# A nanobody against a putative NUDIX pyrophosphohydrolase

The surface covered by this nanobody combined exposed strands, loops bearing hydrophobic side chains, and scattered charges. It belonged to a putative NUDIX family NTP pyrophosphohydrolase from Beutenbergiaceae. All structures and binding outcomes here were predicted by computation, and none was measured.

Target sequence: MATVRSAALAVVRLREAGPEVLLGHMGGPLWTRRERSWSIPKGLYGDDEDPASAARRELAEETGYVWPQDRVLTDLGDFRVTSGKVARVYLGVERDPVPWAEADFVSNTFELEWPPRSGRVQSYPEIDRVEFCRFDRARDVLVAGQVPVVDAIEAALRG

Starting nanobody: QVQLVETGGGSVQAGDSLTLSCAASERIGLFYAMGWYRQVPGKEREPVAALFDEGDPKNYADSVEGRFTISRDNAKNTMYLRMSSLKPEDTAVYYCAALIRTRRGTLYYYWGQGTQVTVSS

Co-folded model of the target and the binder:
């Protein structure tokens, strides 16, 4: 039984009041009124793609944030986000001002028939809004399987 | 060509428990979402419980919260609905459903054929 693998890039900006991590709110009607509906930008990658390359690609596709090849990424390792699913997470640290702003935000889209059984296929963004979140807020709003990533980010920043 | 097969339906008395199973022909770890819907003749199919990718949040219809539990076993490619404290108003055909992402990025619904649950007074 093969494990499902995704790669993620956690962008952290260093602020005087404390670090903040870039999260995206998952798009589409299944997530509109749900708690824990925020995610670190991530997506599946195939055996042919390096996980760090996948993490950069997914960040760009889902937010428009291009992480330069010459900027360092810290490998935080694998996180078992649910049974049978593993996310490889990379940490990218930016000093303020960040070279990307919410006005630059753009997300790729997906199609979904909504309501179910209606025959109406609609297009939705993968991520419909973004926020740099303080870590306490991130722990409150992230999908539950990603909450441990915040602890790892925090540890890496101390080290 | 994803197939979903429900089992475990039947006739029970009010207060009984029943567990439905939904076996999938593909790895359920790849599914965007899975869930249970139910339908009473003459009414629209209504959501009962859902699992999202990454395991949370689980959602339940108000009418079943506290009584029904949705779960999955990825190794067996099976989703479950454990129904406790069953009531006559839970009588319905129960459908397993999955949302699966295609190569073009579209999420498509796949539906099982349904299993009848009948709860007598």
């Amino acid at each position: 039984m093969a494990t499902v693998r995704s790669a993620a890039l956690a962008v952290v900006r260093l602020r005087e009041a404390g670090p903040e991590v870039l999260l995206g709110h998952m798009g589409g009607p299944l997530w509109t009124r749900r708690e824990r509906s925020w995610s670190i930008p991530k997506g599946l990658y195939g055996d042919d793609e390096d996980p760090a390359s996948a993490a950069r690609r997914e960040l760009a596709e889902e937010t428009g944030y291009v992480w330069p090849q010459d900027r360092v990424l810290t490998d935080l390792g694998d996180f078992r986000v649910t049974s049978g699913k593993v996310a490889r997470v990379y940490l990218g640290v930016e000093r303020d001002p960040v070279p990307w702003a919410e006005a630059d935000f753009v997300s790729n889209t997906f199609e979904l028939e909504w309501p179910p059984r209606s025959g109406r296929v609609q297009s939705y963004p993968e991520i419909d809004r973004v926020e740099f979140c303080r870590f306490d807020r991130a722990r409150d709003v992230l999908v539950a399987g990603q909450v441990p990533v915040v602890d790892a980010i925090e540890a890496a920043l101390r080290g | 060509q994803v197939q979903l097969v429900e089992t475990g339906g039947g006739s029970v008395q009010a207060g009984d428990s029943l567990t439905l199973s939904c076996a999938a022909s593909e790895r359920i770890g790849l599914f965007y979402a899975m869930g249970w819907y139910r339908q009473v003749p003459g009414k629209e199919r209504e959501p009962v419980a859902a699992l999202f990718d990454e395991g949370d949040p689980k959602n339940y219809a108000d009418s079943v919260e506290g009584r029904f539990t949705i779960s999955r076993d990825n190794a067996k490619n099976t989703m479950y609905l454990r129904m406790s404290s069953l009531k006559p108003e839970d009588t319905a055909v129960y459908y397993c459903a999955a949302l699966i992402r295609t190569r073009r990025g579209t999420l498509y619904y796949y539906w099982g054929q349904g299993t009848q649950v009948t709860v007598s007074s």

Numbering runs sequentially along each chain, not by an antibody scheme. At the outset, CDR1 and CDR2 lay over the target's N-terminus, its L30–R34 loop and the region around its K85, while CDR3 followed target F110–P116. Each variant was built on the best design so far, the parent sequence. Substituted positions always belong to the binder.

## CDR3 and the neighbouring loops

The first variant changed D to P at position 53 and Y to V at position 109. D53 had formed a salt bridge with target K85, while Y109 had rested on target L112, E113 and P116 and hydrogen-bonded to the E113 backbone. The prediction placed it far below the parent. No reliable binding mode emerged, so lost aromatic surface and a proline-constrained loop both remained possible causes.

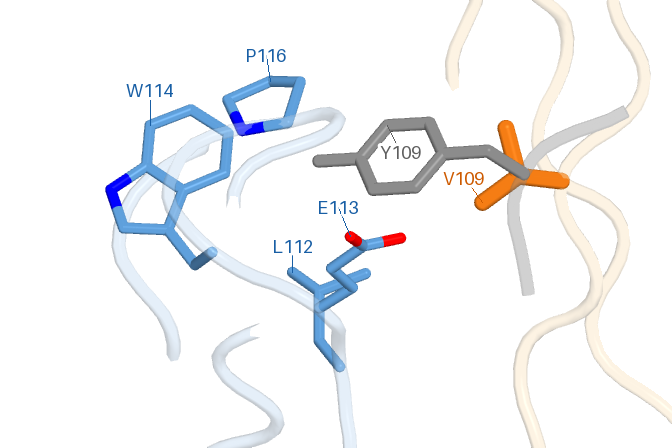
Y to V at position 109 beside target L112, E113, W114 and P116, with the old side chain gray, the new one orange and target residues blue. The close-ups each come from a single predicted structure, whose polar contacts are dashed; the text follows the consensus of the predictions, so the two can differ.

Next came G to S at position 105 and Y to W at position 109. G105 had only grazed target F110 and E111, and Y109 lay as before. This variant was a stronger predicted binder and became the parent. S105 met target F110 and paired backbones with E111, while W109 kept the tyrosine's contacts and reached target W114. The larger ring probably covered this patch more fully, though either substitution could have contributed.

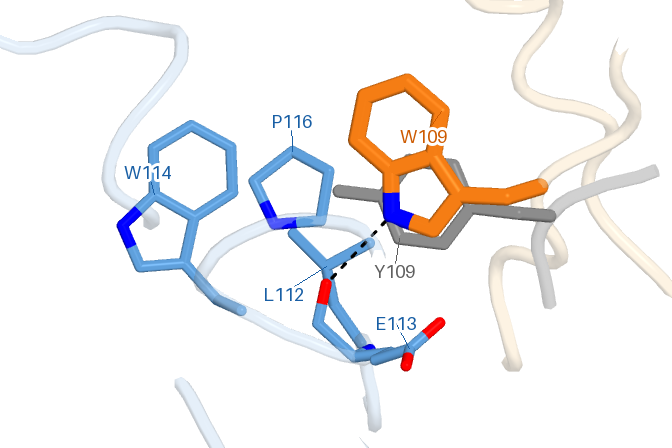
Y to W at position 109, with target L112, E113, W114 and P116.

The following variant combined G to A at position 29, F to L at position 52 and R to K at position 104. G29 had skirted target T82, S83 and K85, F52 had lain against target L30, W31 and R34, and R104 had no steady partner. Tighter binding was computed, and all three were carried forward. A29 made a backbone hydrogen bond to target K85, L52 kept the same neighbours, and K104 bridged to target E61, albeit near the like-charged R57. The gain could not be assigned to any one of them.

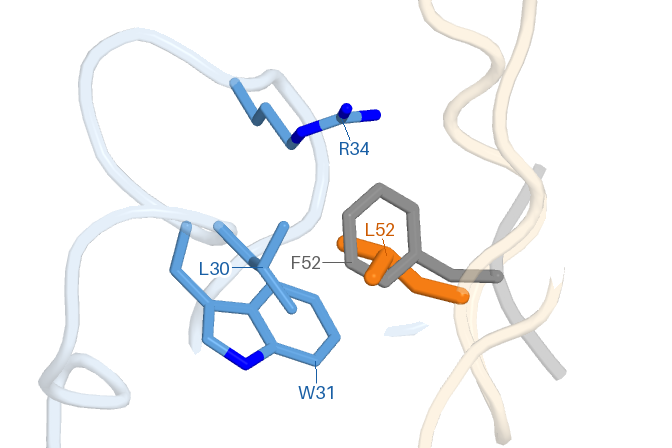
F to L at position 52, with target L30, W31 and R34.

L to V at position 99 was paired with L to K at position 107. L99 had touched target L112, and L107 had leaned on target F110 and paired backbones with E111. The model ranked this below the parent. Those contacts survived, but K107 now bridged to target E126 and binder R101 no longer did. The lysine may merely have displaced an existing partner.

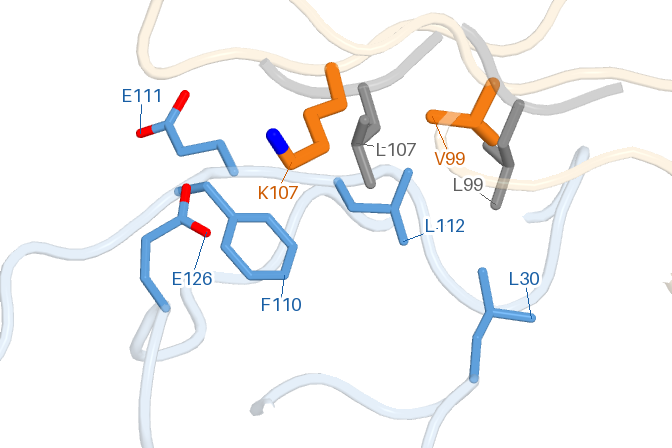
L to K at position 107 and L to V at position 99, with target F110, E111, L112 and E126.

Another variant carried K to T at position 58, R to S at position 103 and S to H at position 105. K58 had brushed target R34, R103 had no stable contact, and S105 had paired backbones with target E111. Predicted binding was about the same, and the parent was kept. H105 preserved the pairing and added a hydrogen bond to the target T109 backbone. Positions 58 and 103 remained peripheral, which probably explained their tolerance.

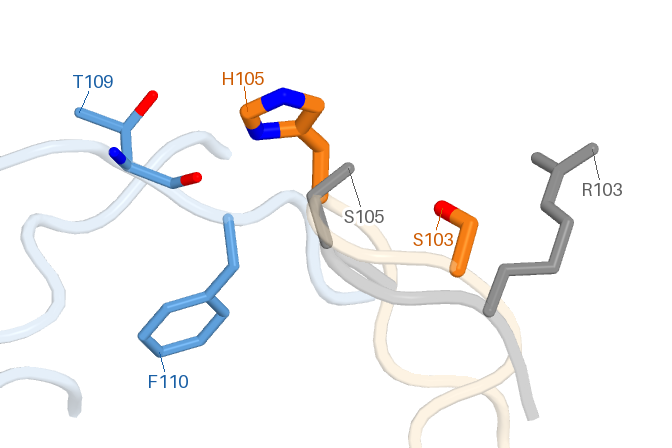
S to H at position 105 and R to S at position 103, with target T109 and F110.

## The target's W31 loop and its E126

A to G at position 29 came with Y to P at position 32. A29 had bonded through its backbone to target K85, and Y32 had rested on target L30 and hydrogen-bonded to W31. Much weaker binding was computed. G29 made only glancing contact, P32 had no steady partner, and binder R101 lost target E126. Proline removed both ring and hydroxyl, and may also have distorted CDR1.

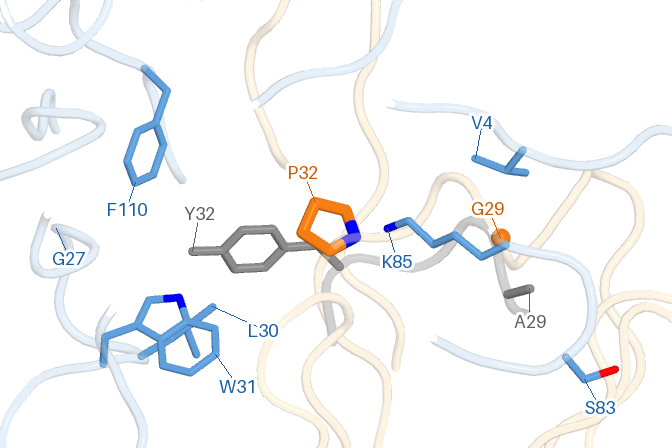
Y to P at position 32 and A to G at position 29, with target V4, L30, W31 and K85.

Then came D to S at position 53, R to N at position 101 and S to T at position 105. D53 had bridged to target K85, R101 to target E126, and S105 had paired with target E111. The prediction fell below the parent. T105 kept the pairing, but neither neutral replacement could form a salt bridge, so lost charge pairing was a plausible cause.

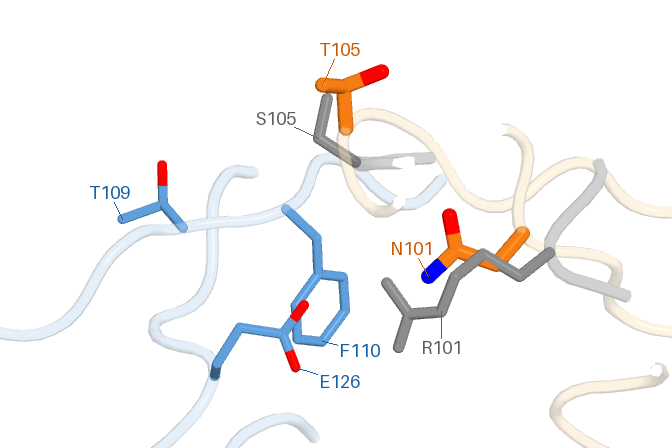
S to T at position 105 and R to N at position 101, with target T109, F110 and E126.

The next substitutions were N to G at position 59, K to R at position 104 and W to Q at position 109. N59 had contacted target R34, K104 had bridged to target E61, and W109 had spanned target L112–W114 and P116. This was a far weaker predicted binder. The nanobody shifted, G59 and R104 largely disengaged, and Q109 reached only target L112. As with valine, losing the ring at 109 was a likely contributor.

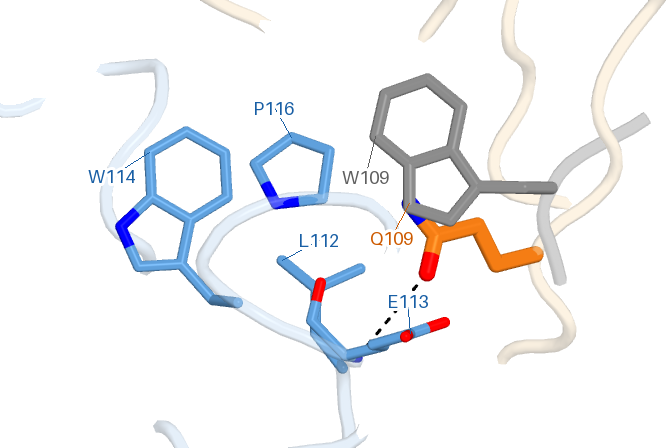
W to Q at position 109, with target L112, E113, W114 and P116.

A to P at position 33 accompanied R to Q at position 101. A33 had scarcely met target L30, and R101 had bridged to target E126. Computed binding was much weaker. P33 settled against target L30, but binder Y32 lost its hold on the W31 loop and Q101 found no partner. The new contact apparently came at its neighbour's expense.

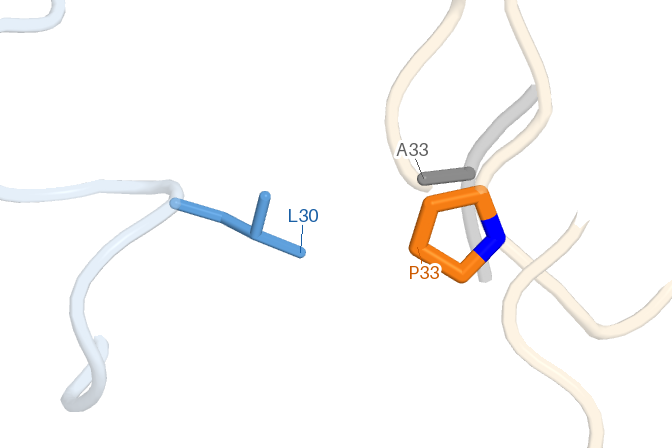
A to P at position 33, with target L30.

L to I at position 52 was tried with R to G at position 101. L52 had touched target L30, W31 and R34, and R101 had held target E126. The model put this below the parent. I52 lost target R34, and G101 had no steady contact. Binder R103 took over target E126 and reached E58 and E62, yet S105 lost its backbone pairing, suggesting that CDR3 rearranged at a cost.

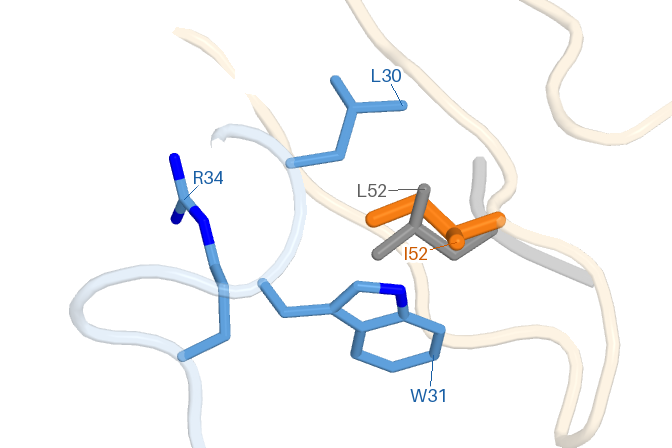
L to I at position 52, with target L30, W31 and R34.

Y to K at position 32 was combined with L to F at position 52. Both old residues had contacted target L30 and W31, and L52 also R34. The variant was predicted to bind more weakly. F52 kept the leucine's partners, whereas K32 made no lasting contact. This pointed to the missing tyrosine, although undoing the earlier substitution at 52 may also have mattered.

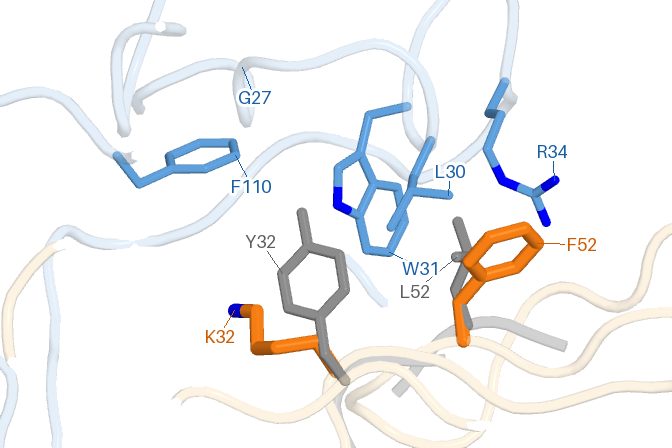
L to F at position 52 and Y to K at position 32, with target L30, W31 and R34.

## CDR2 and the edges of the site

A further variant had R to N at position 27, L to P at position 52 and D to G at position 53. R27 had touched target M1 and bonded to the A2 backbone, L52 had lain on the target's W31 loop, and D53 had bridged to target K85. Computed binding was essentially unaltered, so the parent stayed. N27 reproduced the arginine's contacts, P52 retained target W31 and R34, and binder E54 moved against target K85. The D53 salt bridge thus looked dispensable, shifting suspicion for the earlier loss toward R to N at position 101.

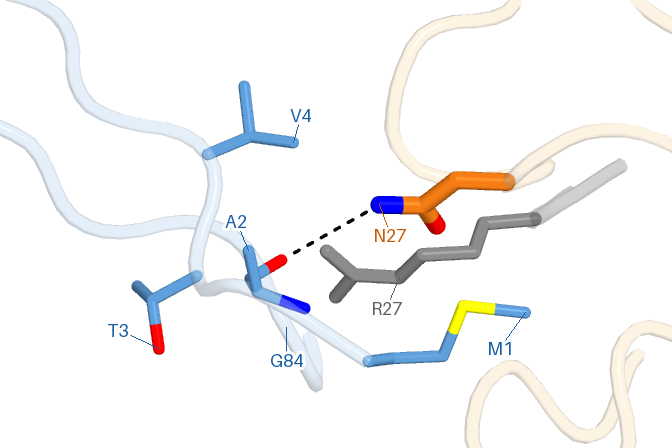
R to N at position 27, with target M1, A2, T3, V4 and G84.

G to A at position 55, L to I at position 99 and K to R at position 104 followed. G55 had hovered near target V143 and A144, L99 had met target L112, and K104 had bridged to target E61. The prediction was roughly level with the parent, which was retained. A55 touched target W31, while I99 and R104 kept those partners, as might be expected of conservative substitutions.

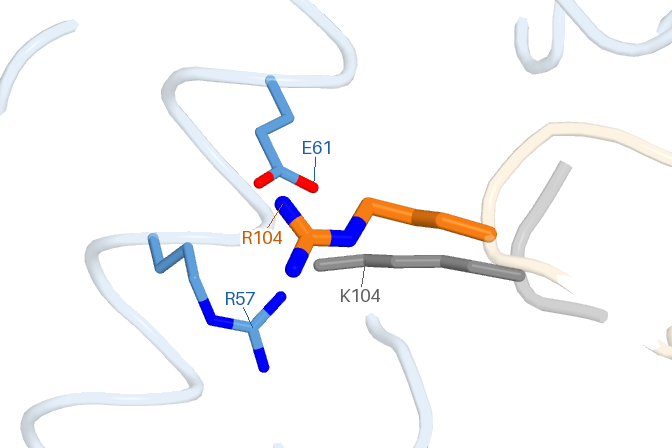
K to R at position 104, with target R57 and E61.

D to I at position 53 was joined by P to Y at position 57. D53 had paired with target K85, and P57 had touched target W31 and bonded through its backbone to R34. This was a stronger predicted binder and became the parent. I53 made a backbone hydrogen bond to target T82, and binder D56 also bonded to T82. Y57 lay across target W31, R34 and R36 and bonded to the R36 backbone. An aromatic ring suits tryptophan and arginine neighbours, though its contribution was not isolated.

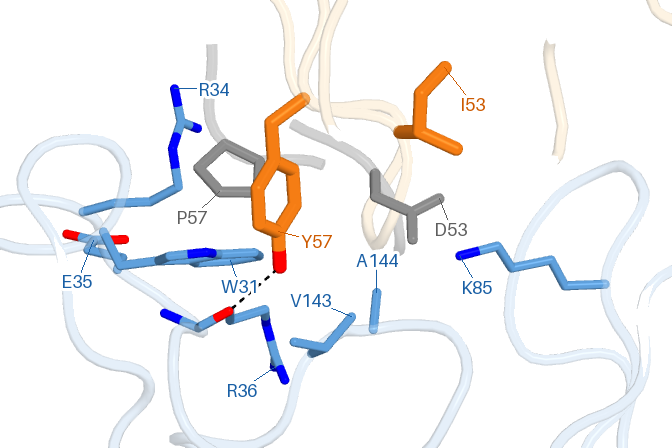
P to Y at position 57 and D to I at position 53, with target W31, R34, R36 and K85.

L to E at position 52 was tried with E to H at position 54 and G to S at position 55. L52 had covered target L30 and W31, and G55 had grazed target T82 and V143. E54 had bridged to target K42 and K85 and contacted W31 and T82. Far weaker binding was computed. E52 gained a bridge to target R34 and S55 touched target W31, but H54 nearly disengaged. Removing the acid from between the lysines, and placing one beside target L30, probably both hurt.

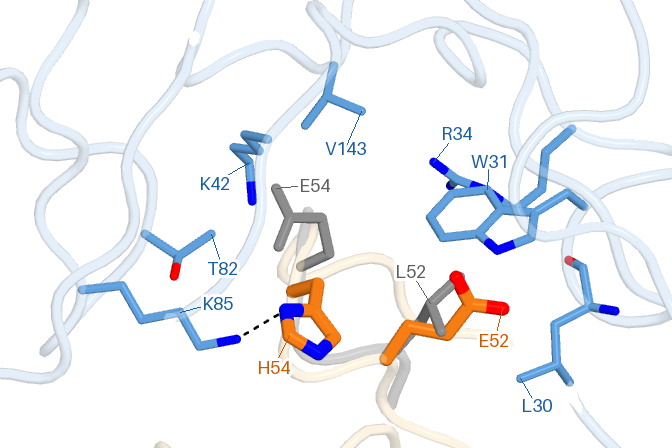
E to H at position 54 and L to E at position 52, with target L30, W31, R34, K42 and K85.

## What the target wants

The best design carried A29, L52, I53, Y57, K104, S105 and W109. It ranked far above the start in predicted binding, with a confidently modelled interface.

Final sequence: QVQLVETGGGSVQAGDSLTLSCAASERIALFYAMGWYRQVPGKEREPVAALLIEGDYKNYADSVEGRFTISRDNAKNTMYLRMSSLKPEDTAVYYCAALIRTRKSTLYWYWGQGTQVTVSS

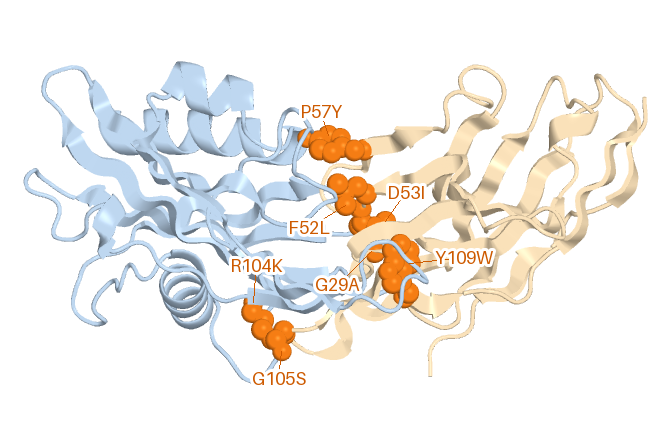
The final complex, with the target pale blue, the binder pale orange and side chains that differ from the start as orange spheres.

Although substitutions were never tested singly, the predictions favored aromatic binder residues at three places: tryptophan at 109 over target L112–P116, tyrosine at 32 against target L30 and W31, and tyrosine at 57 along target R34 and R36. They also favored a nonpolar residue such as leucine at 52, and backbone pairing from 105 and 107 to target E111.

Among binder charges, the predictions favored E54 between target K42 and K85, R101 facing target E126, and a basic residue at 104 near target E61. Position 53 needed no charge, and 27, 58 and 103 appeared tolerant. They argued against proline at 32 or 33, a nonaromatic residue at 109, and new charges at 52 or 107, whose added salt bridges came with weaker predicted binding.